Student: The target is a bacterial killer suppression protein, with this sequence: MDIVFKSRKLEKLFLEEKALVRKWGPEQAEKIKLRLTQLIAAENLETLRTLPQMRAHELSGNRAGEISLDIKHPYRLLVKPDYENPPRKDDGGLDWRKITKIKILGVVDTHG
The starting nanobody, numbered sequentially along its chain, is: EVQLVESGGGLVQAGGSLRLSCVASGISLGDNVLAWYRQPPGNERDWVATILKELISYADSVKGRFTVSRDNAKNTLYLQMNSLEPEDTATYYCWDPKNRIWGQGTLVTVSS

Modelled complex:
């Protein structure tokens, strides 16, 4: 898919292996790199459903429209469709088969 | 015009090996991401592996058995498949996510 980053700083962090390892350690850096390569290679967002280790799912509440991807616990990789108006199904949910552009938002801790 | 041409598929017995090639034209492999996908008979395409510069990632089902490499002088991506299983039977495709171009595929049949 077409990938952009929320900021230039985040882009530099994700694309420099030594910076990732320095910030997150080697195991988390490997997971982040794996997720990045899987996102780039995916045909569309639906492709991620074939990768069970990702546990890709839409978030709700104040993060509605964002998608969580598993990395090393307790952290998650957050992305969102890179559209002004993301494609949606008739039921109002995101149409993952039509989503081919995503923005990487960052890494978050699910436990605060 | 970007083109991807896969070759090296064939019939092989379980436990055997094959090496697939993907020859690219219209792009430089050193500057681009490429991925291997496979489509088992009657099923959807499954991600196999991705190369982004020196960063290589594999699906869990092929990790340790398949190896991606490239030859930038020949503009060719390789997939070395070892310890082949009947479940590896599929048409194998090269994928350029930037240009959204598929190769025409090469059939691998693994007999027990």
């Amino acid at each position: 898919m077409d990938i952009v980053f929320k900021s230039r700083k985040l882009e530099k962090l994700f694309l420099e292996e030594k910076a990732l390892v320095r910030k997150w350690g080697p195991e988390q850096a490997e997971k982040i790199k794996l997720r990045l390569t899987q996102l780039i290679a995916a045909e569309n967002l639906e492709t991620l459903r074939t990768l069970p280790q990702m546990r890709a799912h839409e978030l709700s509440g104040n993060r509605a429209g964002e998608i969580s991807l598993d990395i090393k616990h307790p952290y998650r990789l957050l992305v969102k469709p890179d559209y002004e108006n993301p494609p949606r199904k008739d039921d109002g949910g995101l149409d993952w088969r039509k989503i081919t552009k995503i923005k990487i938002l960052g890494v978050v801790d699910t436990h605060g | 015009e970007v083109q991807l041409v896969e070759s090296g598929g064939g019939l092989v017995q379980a436990g055997g090996s094959l090496r697939l090639s993907c020859v690219a034209s219209g792009i430089s492999l050193g500057d681009n991401v490429l991925a291997w996908y496979r489509q088992p008979p009657g099923n959807e395409r499954d991600w196999v592996a991705t190369i982004l510069k020196e960063l290589i990632s594999y699906a869990d089902s092929v990790k340790g058995r398949f190896t991606v490499s490239r030859d930038n002088a020949k503009n060719t991506l390789y997939l070395q498949m070892n310890s082949l299983e009947p479940e590896d039977t599929a048409t194998y495709y090269c994928w350029d996510p930037k240009n959204r171009i598929w190769g025409q595929g090469t059939l691998v049949t693994v007999s027990s």
All structures and binding effects here are inferred by computation, not observed.

Is the tryptophan 95 to methionine mutant predicted to bind less well than our template, the starting design?

Tutor: Yes, weaker binding is predicted. Trp95, in CDR3, hydrogen-bonds to the backbone of the target's Ala41, and the mutant has no reliable pose. Methionine lacks both the flat ring and its hydrogen-bond donor, which may be why.

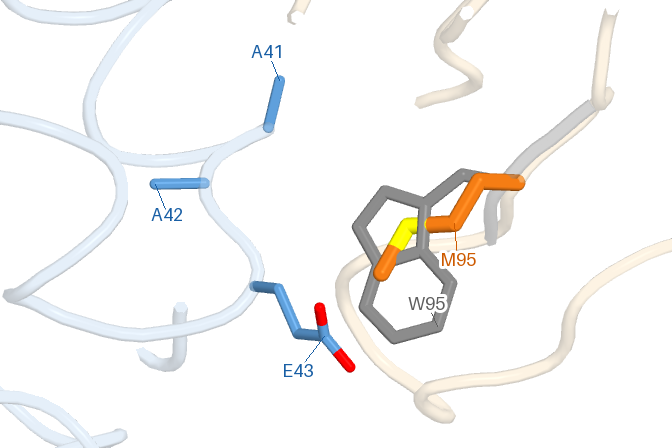
Tryptophan 95 to methionine by target Ala41 and Glu43, with old side chains gray, new ones orange and target residues blue. In every panel, a dashed line is a polar contact in that particular model; only those that persist from model to model count as bonds in the text.

Student: Does proline 97 to tyrosine, with arginine 100 to histidine, give better computed affinity than the template has?

Tutor: No, poorer affinity is predicted. In CDR3, Pro97 rests against the target's Ile40 and Ala41, while Arg100 grazes its Glu43 and Thr100. The mutant's placement is uncertain. Tyrosine may be too bulky, or the lost positive charge may matter.

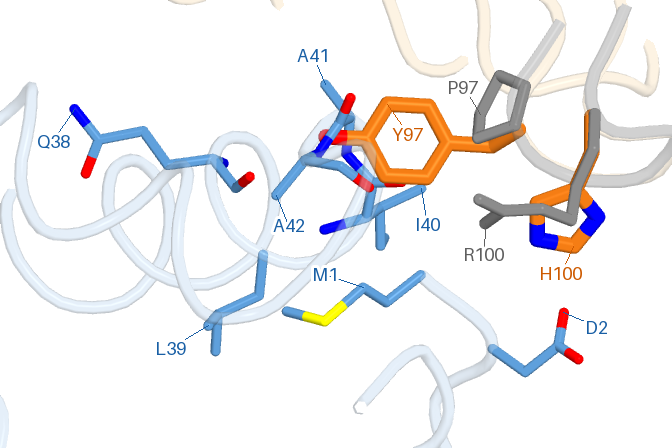
Proline 97 to tyrosine and arginine 100 to histidine, with target Asp2, Ile40 and Ala41.

Student: What happens to modelled affinity when serine 28 to isoleucine and leucine 34 to methionine are introduced?

Tutor: Predicted affinity falls. Neither CDR1 residue touches the target consistently in the template, and the mutant has no dependable pose, so contacts don't explain this one.

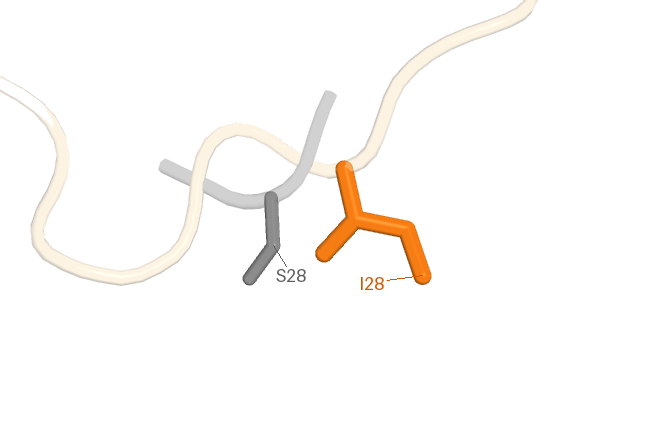
Serine 28 to isoleucine, with no target residue close enough to show.

Student: If leucine 55 to methionine and proline 97 to alanine went in, would the complex be more or less stable?

Tutor: Less stable, by prediction. Leu55, in CDR2, leans on the target's Lys33, and Pro97 covers its Ile40 and Ala41. No clear binding mode emerges for the mutant. Both replacements are more flexible, which could loosen either contact.

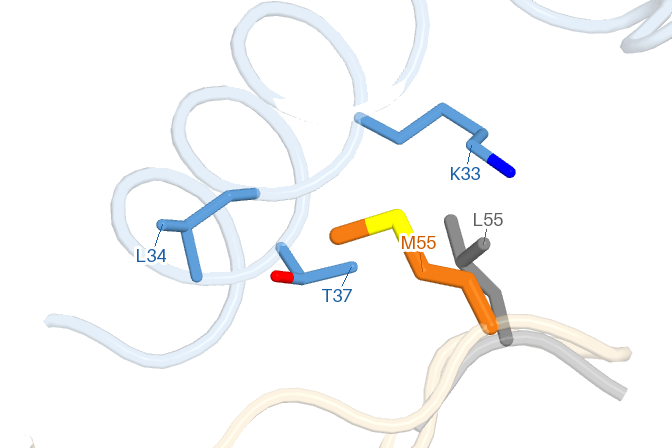
Leucine 55 to methionine by target Lys33, Leu34 and Thr37.

Student: In your opinion, does leucine 55 to methionine with proline 97 to histidine push expected affinity up or down?

Tutor: Down, the predictions say, again without a trustworthy pose. Histidine puts a polar ring where proline meets the target's nonpolar Ile40 and Ala41, though the methionine could equally be responsible. The starting design remains the template.

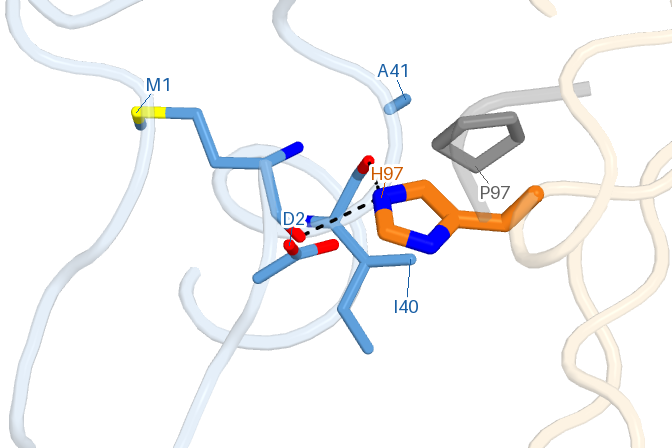
Proline 97 to histidine by target Asp2, Ile40 and Ala41.

Student: Is weaker binding expected from valine 33 to proline with lysine 53 to arginine?

Tutor: No, far better binding is expected. Pro33, in CDR1, keeps valine's contact with the target's Ile40. Arg53, in CDR2, brushes the target's Leu15, where lysine had no steady partner.

Elsewhere, the binder's Trp47 trades target Leu51 for Leu34, Thr50 gains a hydrogen bond to the backbone of target Thr37, and Leu55 reaches target Leu15. The binder's Glu44 loses its salt bridge to target Arg97. Proline may stiffen the loop and help reseat the binder, but neither mutation can be credited alone. This becomes the template.

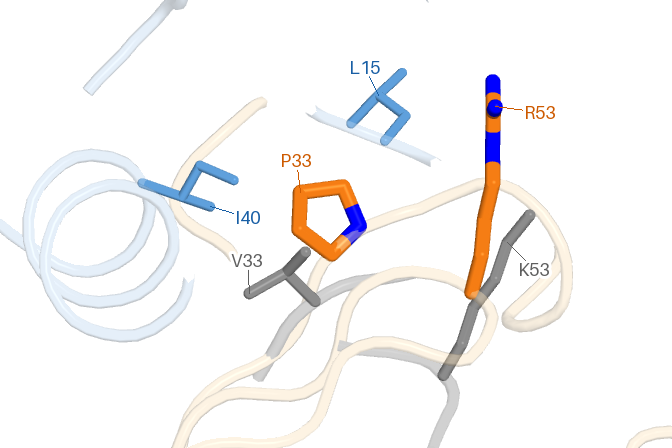
Valine 33 to proline and lysine 53 to arginine, with target Leu15 and Ile40.

Student: Does glutamate 54 to lysine improve on the new template's predicted affinity?

Tutor: No, computed affinity is much poorer. Glu54, in CDR2, has no steady contact, and lysine only skims the target's Leu15. The binder's Thr50 loses its hydrogen bond to target Thr37 and shifts from target Ala41 to Ile40. Reversing the charge seems to disturb the loop's seating.

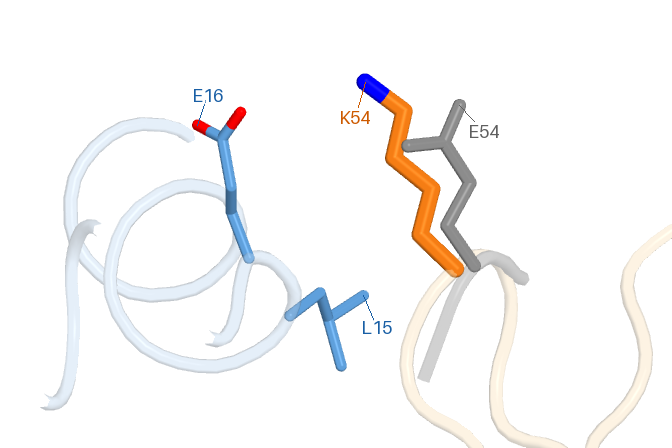
Glutamate 54 to lysine by target Leu15 and Glu16.

Student: What happens with arginine 53 to serine plus isoleucine 56 to leucine?

Tutor: Expected affinity falls sharply, and the pose becomes uncertain. In the template, Arg53 grazes the target's Leu15, and the backbone of Ile56 hydrogen-bonds to its Lys33. Serine has less reach, while leucine might alter CDR2's shape.

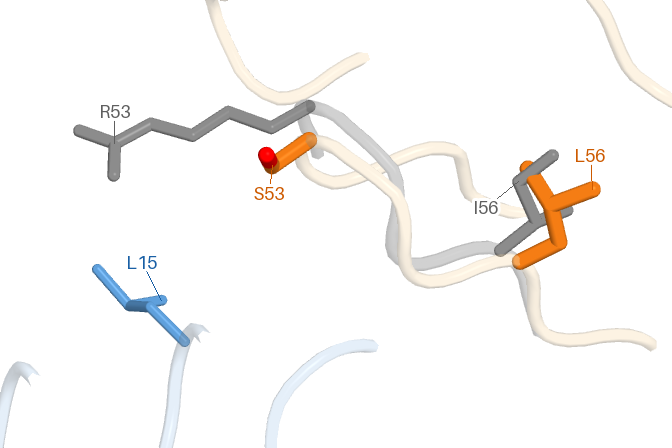
Arginine 53 to serine and isoleucine 56 to leucine, with target Leu15.

Student: With isoleucine 56 to lysine, would the complex be more or less stable?

Tutor: Much less stable, as modelled. The backbone hydrogen bond to the target's Lys33 dwindles to a faint touch. The binder's Thr50 also loses its bond to target Thr37, and Ser57 leaves target Leu34. In this template, the mutation appears to unsettle CDR2.

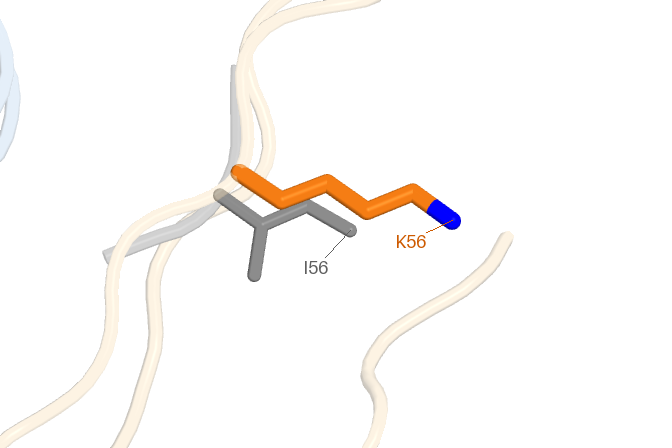
Isoleucine 56 to lysine, with no target residue near enough to draw.

Student: What is your view of leucine 52 to tyrosine, isoleucine 56 to lysine and lysine 98 to glutamine together: computed affinity up or down?

Tutor: Up, according to the prediction. Leu52, in CDR2, contacts the target's Ile40, whereas tyrosine spans both Ile40 and Leu15. Lys56 now keeps the backbone bond to target Lys33, and CDR3's Gln98 just reaches target Asp2, where lysine had no steady contact. The binder's Thr50 slips off target Ala41.

An aromatic ring bridging nonpolar side chains is a plausible benefit, though it isn't isolated here. The effect of Lys56 evidently depends on its company. All three mutations enter the template.

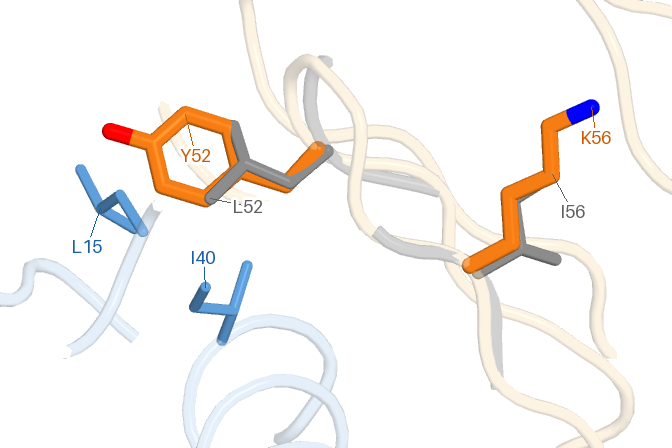
Leucine 52 to tyrosine and isoleucine 56 to lysine, with target Leu15 and Ile40.

Student: Is weaker binding predicted for glutamate 54 to valine, leucine 55 to tryptophan and proline 97 to tyrosine?

Tutor: Yes, far weaker binding is predicted, with no convincing pose. Glu54 lies lightly against the target's Leu15, Glu16 and Glu17, Leu55 nestles among its Leu15, Glu17 and Lys33, and Pro97 meets its Ile40. The large new rings may overfill these sites.

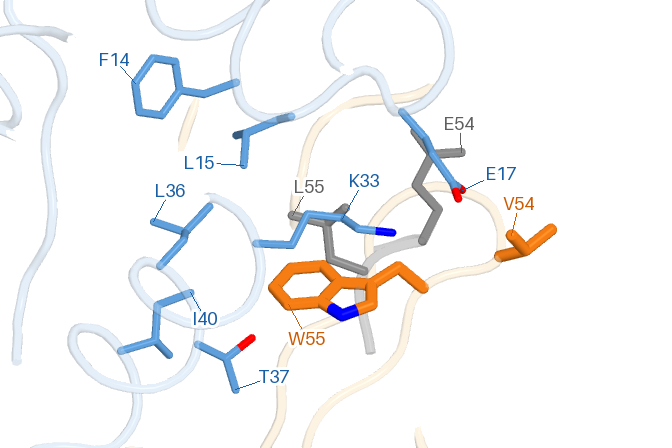
Glutamate 54 to valine and leucine 55 to tryptophan, with target Leu15, Glu17 and Lys33.

Student: Does alanine 35 to tryptophan give better modelled affinity?

Tutor: No, much poorer affinity is predicted. Ala35, in CDR1, only just touches the target's Ala41, and the mutant finds no settled position. That gap probably cannot hold tryptophan.

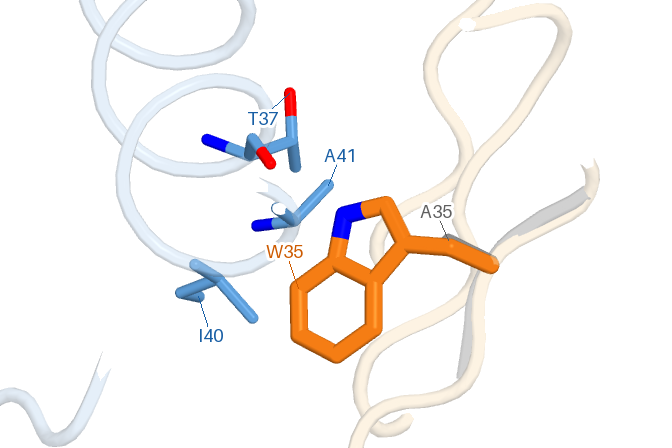
Alanine 35 to tryptophan by target Thr37, Ile40 and Ala41.

Student: What happens when alanine 35 to proline and leucine 55 to threonine are introduced?

Tutor: Modelled affinity drops steeply, and the binding mode is unresolved. Proline could distort the binder's strand facing target Ala41. Threonine, shorter and more polar than leucine, may fill the space by target Leu15 and Lys33 poorly.

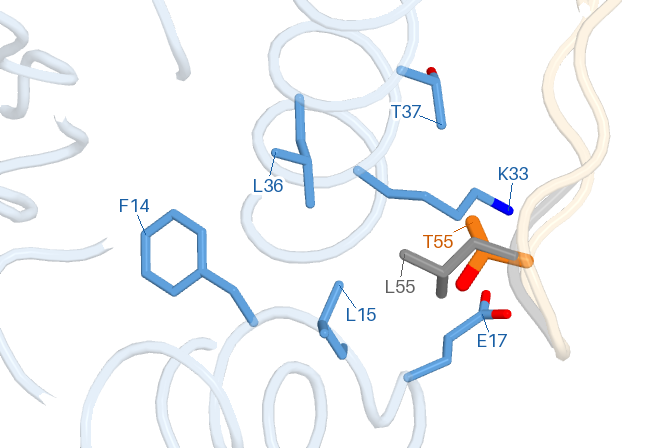
Leucine 55 to threonine by target Leu15, Glu17 and Lys33.

Student: Would proline 33 to arginine, leucine 55 to phenylalanine and serine 57 to threonine make the complex more or less stable?

Tutor: Far less stable, by computation. Arg33 keeps the target's Ile40 and adds a salt bridge to its Asp2. Phe55 extends leucine's contacts to target Leu36 and Thr37. Thr57, in CDR2, touches target Leu34 and hydrogen-bonds to Thr37, just as serine does. The binder's Lys56 loses its backbone bond to target Lys33, but these mostly richer contacts don't explain so large a drop.

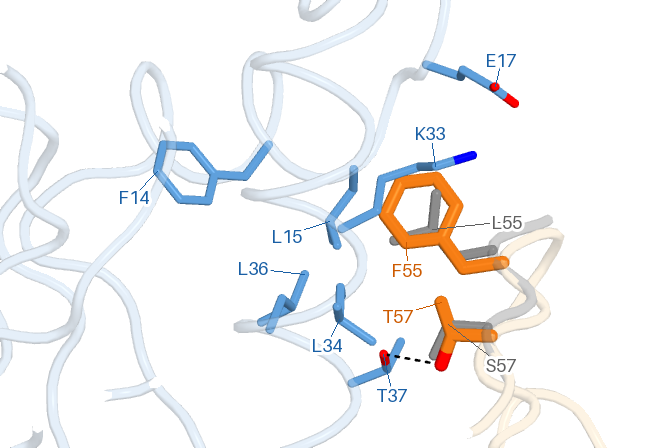
Leucine 55 to phenylalanine and serine 57 to threonine, with target Lys33, Leu36 and Thr37.

Student: Do you think arginine 100 to glutamate pushes expected affinity up or down?

Tutor: Down, and a long way, in the prediction. Arg100 hydrogen-bonds to the backbone of the target's Glu43, while glutamate makes no lasting contact. It cannot donate that bond, and its negative charge is probably unwelcome beside an acidic residue.

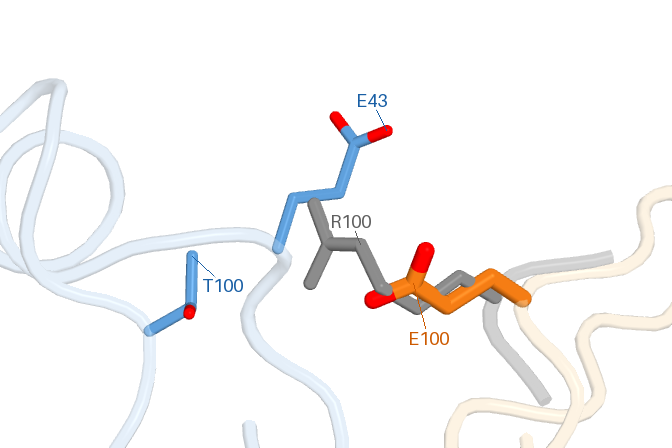
Arginine 100 to glutamate by target Glu43 and Thr100.

Student: Is the serine 57 to glutamine mutant expected to bind less well?

Tutor: Yes, much weaker binding is expected. Ser57 sits against the target's Leu34 and Thr37, hydrogen-bonding to the latter, and the mutant cannot be placed reliably. Glutamine is likely too long for a spot so close to the target's helix.

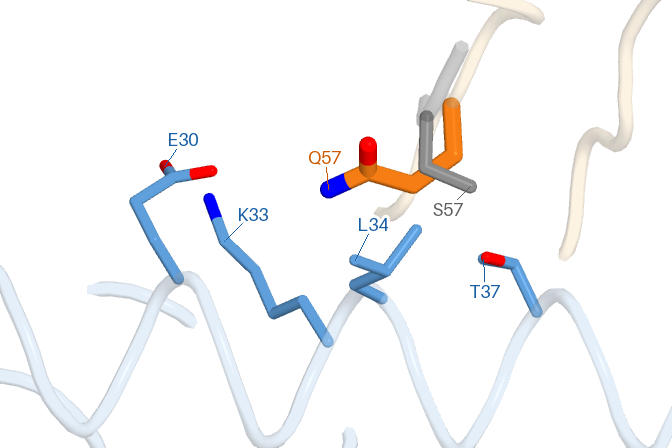
Serine 57 to glutamine by target Lys33, Leu34 and Thr37.

Student: Does serine 57 to glycine give better computed affinity than the template has?

Tutor: Yes, better affinity is predicted. Glycine gives up serine's hydrogen bond and only grazes the target's Thr37, and the binder's Lys56 loses its bond to target Lys33. However, framework Trp47 gains contact with target Thr37 and Ala41, and Thr50 with target Ile40. Removing the side chain seems to let neighbours settle closer. Gly57 joins the template.

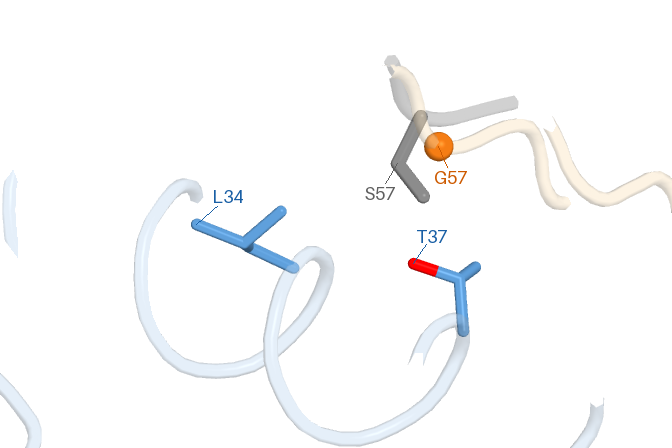
Serine 57 to glycine by target Leu34 and Thr37.

Student: What happens with threonine 50 to leucine, tyrosine 58 to methionine and proline 97 to phenylalanine?

Tutor: Predicted affinity falls heavily, with no credible pose. Thr50, in CDR2, hydrogen-bonds to the backbone of target Thr37, which leucine's side chain cannot do. Tyr58 skims target Leu34, and Pro97 rests on target Ile40. The missing hydroxyl at 50 or added bulk at 97 are possible causes.

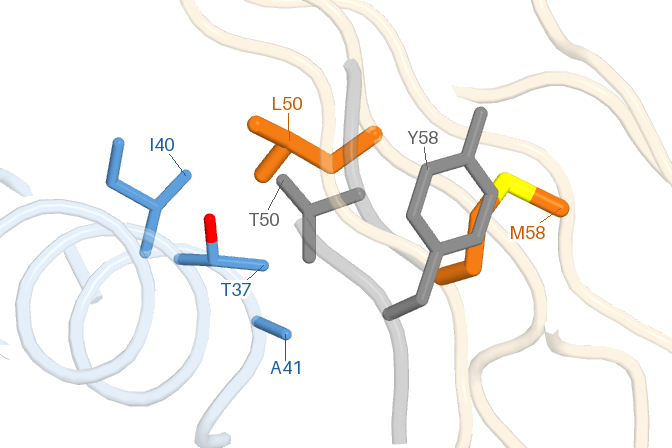
Threonine 50 to leucine and tyrosine 58 to methionine, with target Thr37, Ile40 and Ala41.

Student: If leucine 55 to isoleucine and glycine 57 to serine went in, would the complex be more or less stable?

Tutor: Much less stable, the predictions indicate. Ile55 retains the target's Leu15 and Lys33 but misses Leu36, which leucine reaches. Ser57 restores its hydrogen bond to target Thr37, while the contacts that Trp47 and Thr50 gained with glycine disappear. That supports the idea that serine holds its neighbours away, though isoleucine may add to the loss.

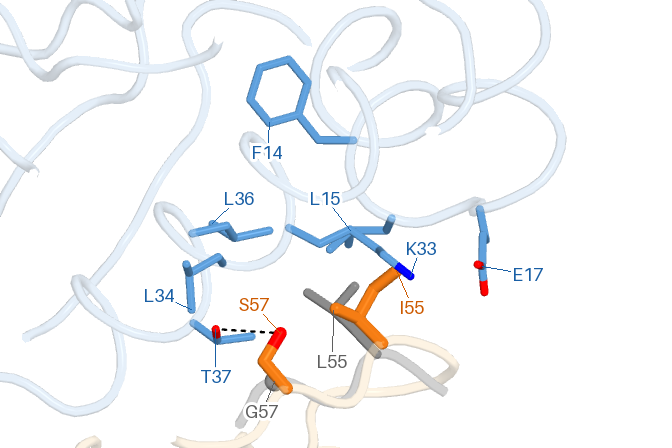
Leucine 55 to isoleucine and glycine 57 to serine, with target Leu15, Leu36 and Thr37.

Student: Which design comes out best overall?

Tutor: The current template, which carries Pro33, Tyr52, Arg53, Lys56, Gly57 and Gln98. It has a confidently modelled interface and is predicted to bind far better than the starting design. Its sequence is: EVQLVESGGGLVQAGGSLRLSCVASGISLGDNPLAWYRQPPGNERDWVATIYRELKGYADSVKGRFTVSRDNAKNTLYLQMNSLEPEDTATYYCWDPQNRIWGQGTLVTVSS

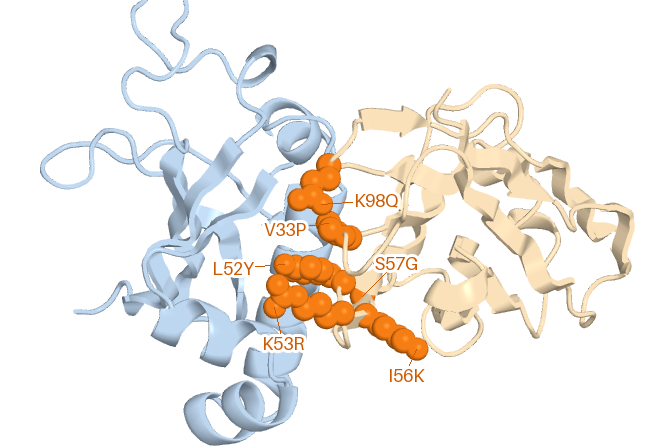
The final complex, with the target pale blue, the binder pale orange and side chains changed from the start as orange spheres.

Student: So what does this target want from a binder?

Tutor: The predictions favor close nonpolar cover of the target's helix from Lys33 to Ala41, along with its Leu15. On the binder, compact Pro33 and Pro97 meet target Ile40, aromatic Tyr52 bridges target Ile40 and Leu15, Leu55 fits among target Leu15, Lys33 and Leu36, and broad Trp47 lies along the helix.

They also favor hydrogen-bond donors facing the target's backbone: Tyr37 and Trp95 for Ala41, Thr50 for Thr37, and Arg100 for Glu43. At the edges, the binder's positively charged Arg53 and Lys63 pair with target Glu11 and Glu30, respectively.

Keep binder position 35 small and 57 as glycine. Avoid methionine at 95, lysine at 54 and glutamate at 100. Be wary of replacing Leu55 or Pro97, since every such mutant fares worse in prediction, although each also carries other mutations.